# Shaping a minibinder against the bacterial ribonuclease P protein

The surface this binder covers spans helices, strands and loops of the bacterial ribonuclease P protein component. It is rich in arginine and lysine, with a small nonpolar patch on one helix.

Target sequence: MPGVERLKRRGEFLEVAGQGRKWAMPGLVLQALHRPDDGRAPRYGLTASRKVGGAVARNRARRRLRALAERWLPEAGQSGTDYVLIARAGTVTRPFDALEQDLRTALERVVAGRPARPSADRPRGGRREARS

Starting minibinder, 94 residues: SEEEELKYAFVKALLEEFEKVENLEEILEKAAEKIGLSEEQKERFKKIFLSIEEEGKKVFEKVEKEYEGDDKADILYAIFFPLEDEKDRFYDSQ

Every complex described here is a computed model, so structures and outcomes alike are predictions rather than measurements. Each step modifies the current lead, the best design so far. Residues belong to the binder unless marked as the target's.

## Y8W and E86N

What follows from Y8W in helix 1 and E86N in a loop? Predicted affinity decreases, so the starting design stays. Tryptophan rests against target R50 just as tyrosine does, and position 86 has no lasting partner either way. The contacts leave the loss unexplained.

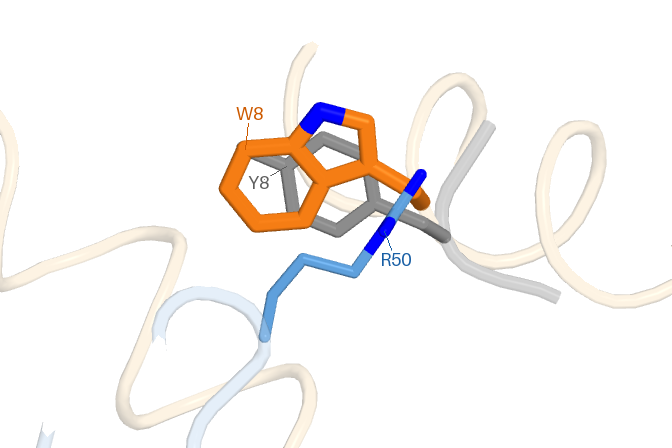
Y8W beside target R50, with the old side chain gray, the new one orange and the target blue. Throughout, dashed lines are the polar contacts of just the one model drawn; only those that persist from model to model count as bonds in the text.

## I79T

How does I79T fare in helix 5? It brings a predicted gain and becomes the current lead. Threonine keeps isoleucine's contacts with target L14 and A17, while Y77 reaches target S49 and E86 forms a salt bridge with target R58. The smaller side chain may let its neighbors settle closer.

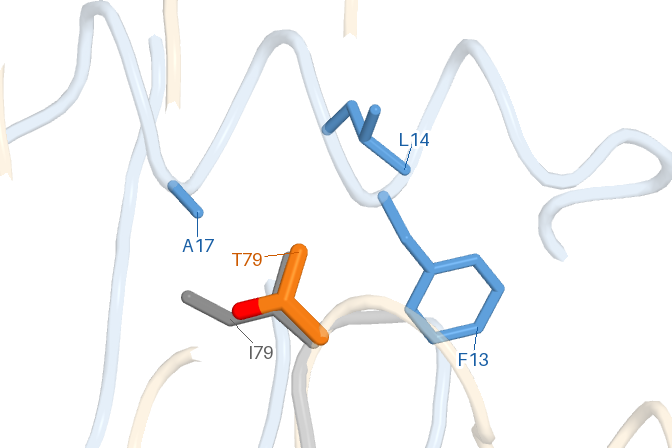
I79T with target F13, L14 and A17.

## L14A

What does L14A do in the binder's helix 1? The calculation disfavors it, and it is dropped. Neither side chain steadily touches the target, yet D74 loses hydrogen bonds to target S49 and R50, and Y77 loses one to target R58. The effect is probably indirect.

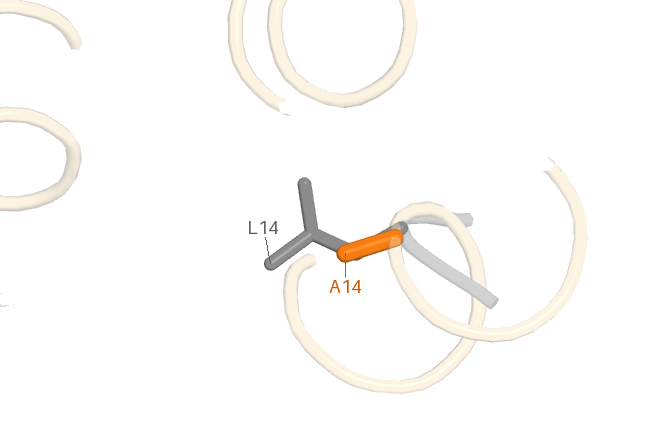
L14A, with no target residue close enough to draw.

## A78G

How much does the methyl group removed by A78G matter? The predicted loss is large, so alanine stays in helix 5. Its backbone hydrogen-bonds to target T47, whereas glycine only grazes target T47 and A48. The salt bridge from D92 to target R10 also disappears. Glycine's flexibility and missing side chain may loosen a close fit.

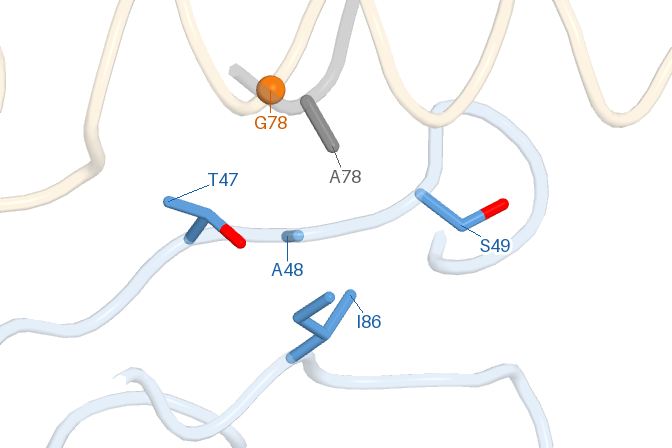
A78G among target T47, A48, S49 and I86.

## V11A, V21G, I52D and L83F

What happens when V11A in helix 1 joins the loop changes V21G, I52D and L83F? Predicted affinity increases greatly, and all four enter the current lead.

L83 lies against target L46, T47, A48, R58 and R62, but in the shifted pose F83 meets target K8, R9, R10 and F13. An aromatic ring plausibly suits that phenylalanine and those long, basic side chains. Position 52 keeps target L14 but leaves target R10, while positions 11 and 21 make no steady contact. Hydrogen bonds form from E55 to target Q19 and from E66 to target K22, although D74 and E86 lose polar contacts. No single change can take the credit.

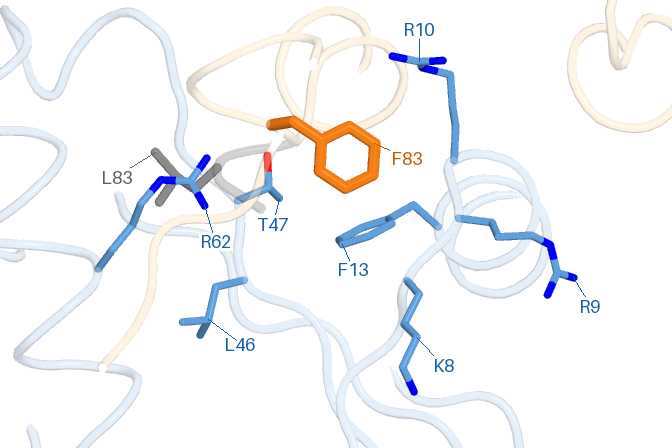
L83F with target K8, R9, R10, F13, L46, T47 and R62.

## L14A and L15I

How does L14A behave alongside L15I? The pair is favored by the calculation and carried forward. Neither helix 1 position engages the target before or after, so the contacts offer no explanation. Because both its neighbor and the current lead differ from the earlier attempt, alanine's effect may depend on context.

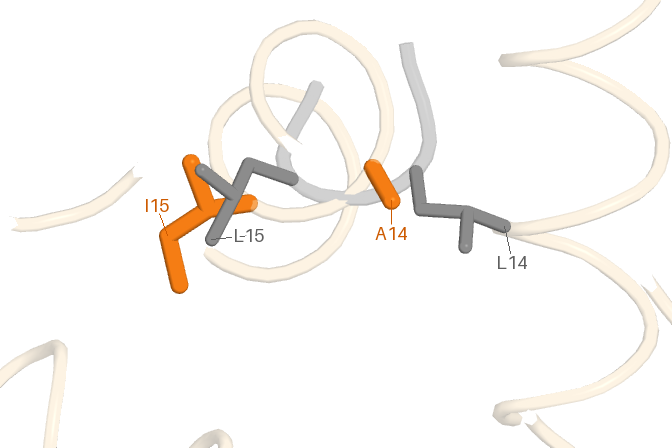
L14A and L15I, with no target residue near enough to show.

## Y91R

Does the loop change Y91R make a difference? Predicted affinity holds about level, and tyrosine stays. Both side chains merely brush target K8 and R9, perhaps too lightly for the added positive charge to matter.

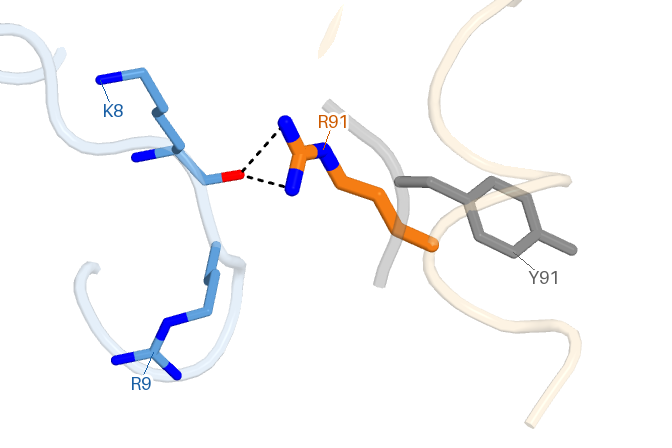
Y91R near target K8 and R9.

## Y67F, A78G, F80M and F81Y

What comes of Y67F, A78G, F80M and F81Y, in and around helix 5? The set is discarded after a large predicted loss. Position 67 leaves target K22 and position 80 leaves target L14, while Y81 gains target R10. G78 keeps the backbone bond to target T47 but loses the packing. As the binder shifts, E4, E5 and Y8 all release target R50. A78G is a suspect, given its earlier result alone.

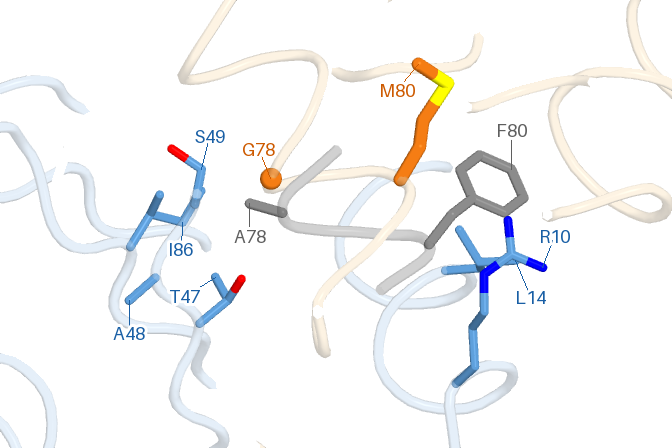
A78G and F80M with target R10, L14, T47, A48, S49 and I86.

## E84D

What if E84D shortens a loop side chain? The prediction hardly moves, and the current lead stands. Glutamate lies against target R62, while aspartate only skims target N59 and R62, suggesting that this packing contributes little.

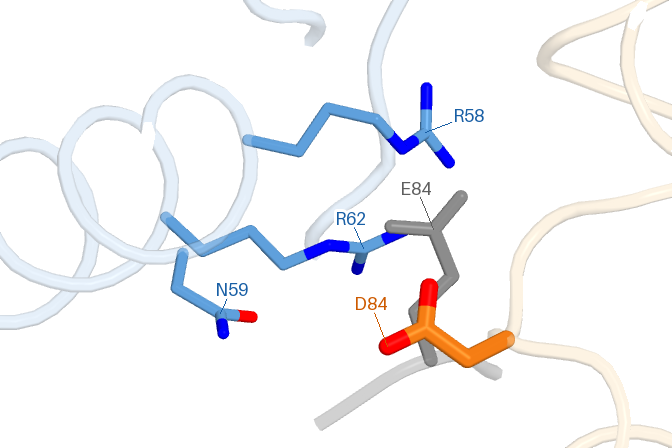
E84D near target R58, N59 and R62.

## F90Y

And if F90Y adds a hydroxyl to a loop ring? The calculation has no clear preference, so phenylalanine remains. Tyrosine gives up the contact with target K8, and Y77 parts from target R58, apparently at little cost.

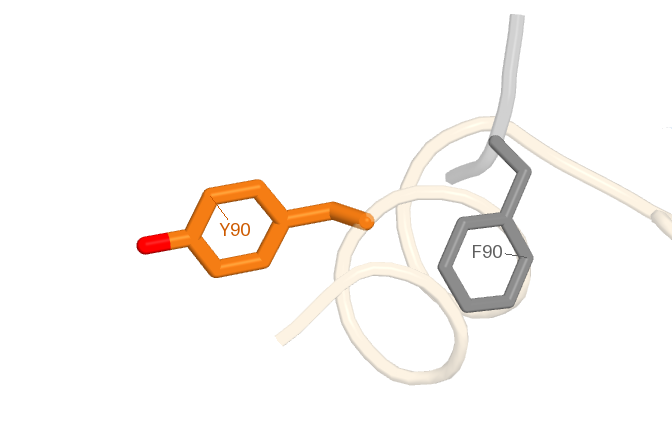
F90Y, with the old binder laid onto the new pose and no target residue in range.

## D52G, Y77F, A78M and F83S

Where do D52G and F83S in loops lead, combined with Y77F and A78M in helix 5? They are strongly disfavored by the calculation and set aside. S83 loses the ring's contacts with target K8, R9, R10 and F13, and F77 retains only target R50. Position 52 remains marginal. M78 spreads across target T47, A48, S49 and I86 without alanine's backbone bond, and the pose shifts. Crowding at 78 and lost packing at 83 could both contribute.

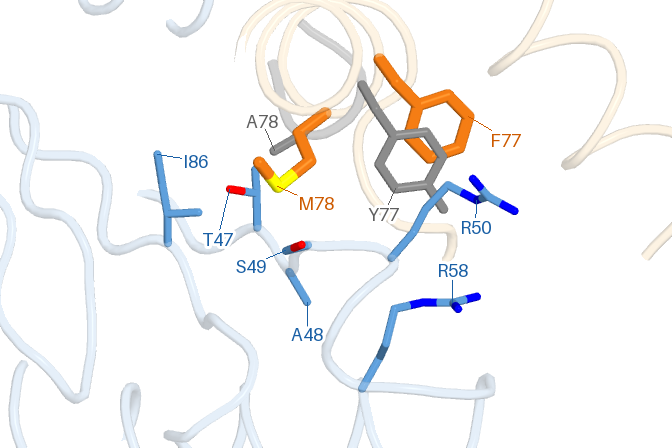
A78M and Y77F with target T47, A48, S49, R50, R58 and I86.

## D71E and Y77F

How does helix 5 take D71E with Y77F? Predicted affinity is essentially unchanged, and neither is kept. The longer acid turns a glancing contact with target R88 into a salt bridge, while F77 keeps target S49 and R50 but loses target R58. These effects may cancel, or each may be small.

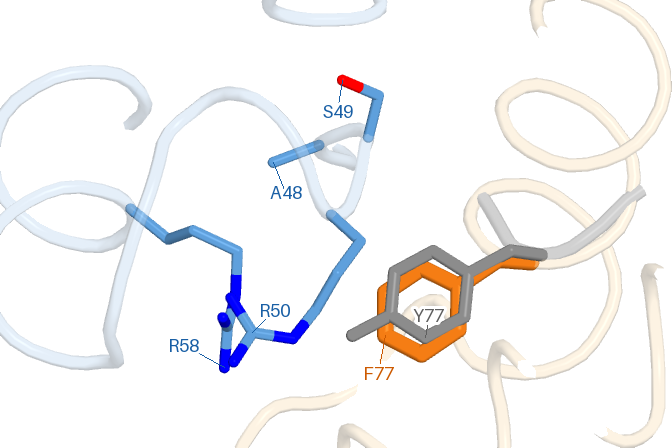
Y77F beside target A48, S49, R50 and R58.

## I75H

What does the more polar I75H bring to helix 5? There is no clear predicted gain or loss, so isoleucine stays. It sits at the fringe of target Q31 and I86, and histidine is similarly loose against target A17 and Q31. Neither appears to anchor the binder.

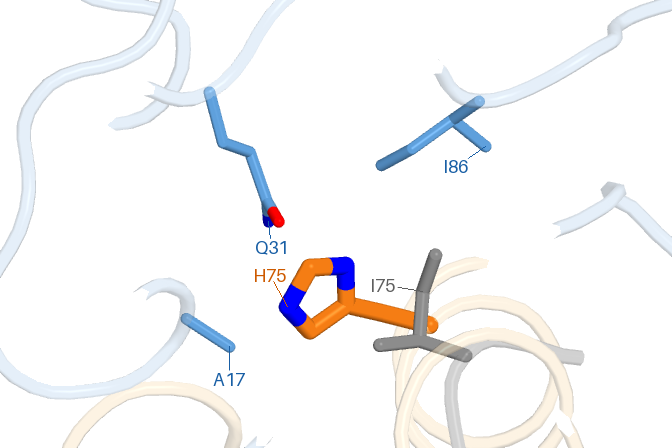
I75H near target A17, Q31 and I86.

## E68Q and F81Y

Do the loop changes E68Q and F81Y alter the picture? The calculation rates them about even with the current lead, which stands. The neutral Q68 loses glutamate's contact with target R131, which seems dispensable, and either ring at 81 scarcely reaches target T47.

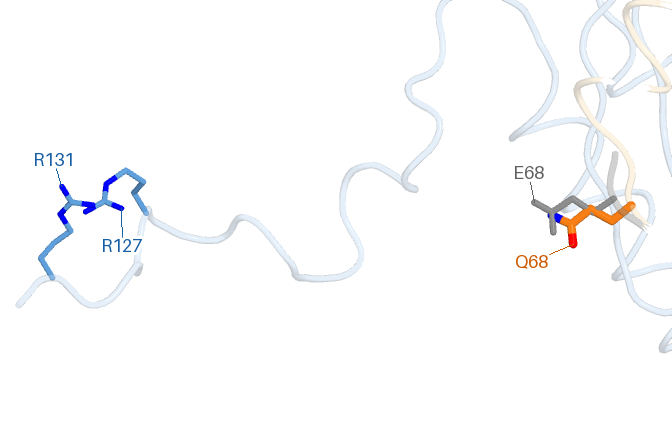
E68Q with target R127 and R131.

## E66H and E68Y

What happens when E66H and E68Y replace two acids around the end of helix 4? Predicted affinity decreases sharply, and both are dropped. H66 loses the backbone bond to target K22, and Y68 trades target R131 for a faint touch on target K51 in a different pose. Removing two negative charges may weaken attraction to this basic surface, though the added rings could also matter.

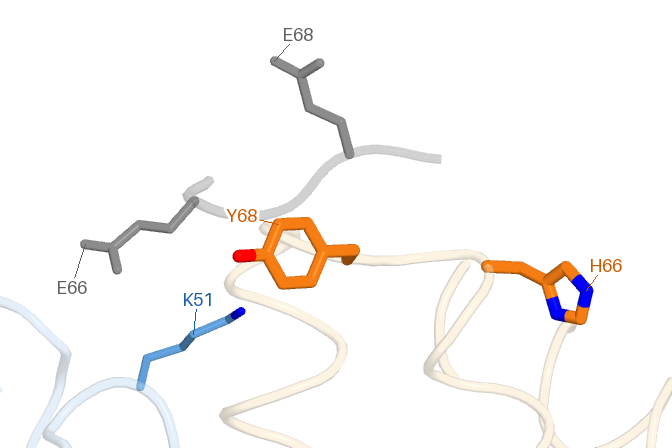
E68Y and E66H with target K51, the old binder laid onto the new pose.

## D71W

How does the bulky D71W fare in helix 5? Predicted binding is much the same, and aspartate remains. Tryptophan rests on target V29 and R88, where aspartate hardly reaches target R88 and R131. As with glutamate here, added contact need not bring a predicted gain.

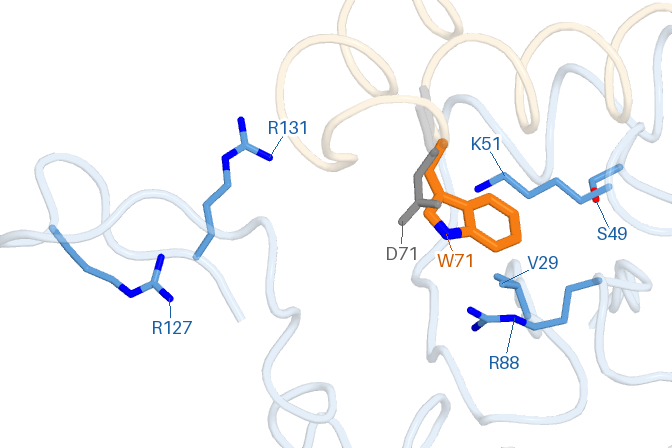
D71W among target V29, S49, K51, R88, R127 and R131.

## Y67F and Y77F

What results when Y67F and Y77F each remove a hydroxyl? The outcome is a predicted loss, so both tyrosines stay. F67 still meets target K22 from its loop, but F77 exchanges packing on target S49, R50 and R58 for slight contact with target A48 and R50. E66 also loses its backbone bond to target K22. Since Y77F is tolerated alongside D71E, it cannot simply take the blame.

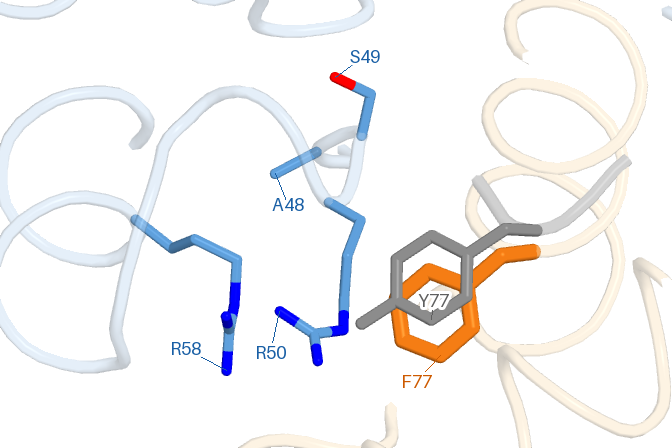
Y77F with target A48, S49, R50 and R58.

## What this target wants from a binder

The overall best design carries V11A, L14A, L15I, V21G, I52D, I79T and L83F. It shows a large predicted gain over the start, with a confidently modeled interface.

Final sequence: SEEEELKYAFAKAAIEEFEKGENLEEILEKAAEKIGLSEEQKERFKKIFLSDEEEGKKVFEKVEKEYEGDDKADILYATFFPFEDEKDRFYDSQ

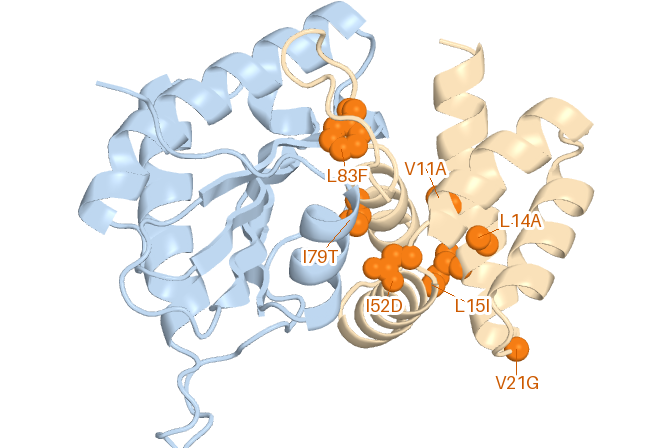
The final complex, with the target pale blue, the binder pale orange and side chains that differ from the start as orange spheres.

The predictions favor compact residues in helix 5: alanine at 78 against target T47, and threonine at 79 against target L14 and A17. Both preferences rest on single changes. Grouped changes support, less directly, an aromatic ring at 83 against target K8, R9, R10 and F13, and tyrosines at 67 and 77.

Around this center, the favored design meets the basic surface with acids: E5 pairs with target R50 and D74 with target K51, while E66 makes a backbone bond to target K22. Positions 71, 75, 84, 90 and 91 tolerate the replacements tried without predicted benefit. The calculations disfavor glycine at 78, along with combinations that enlarge 78 while shrinking 83, strip the hydroxyls from both 67 and 77, or put rings in place of the acids at 66 and 68.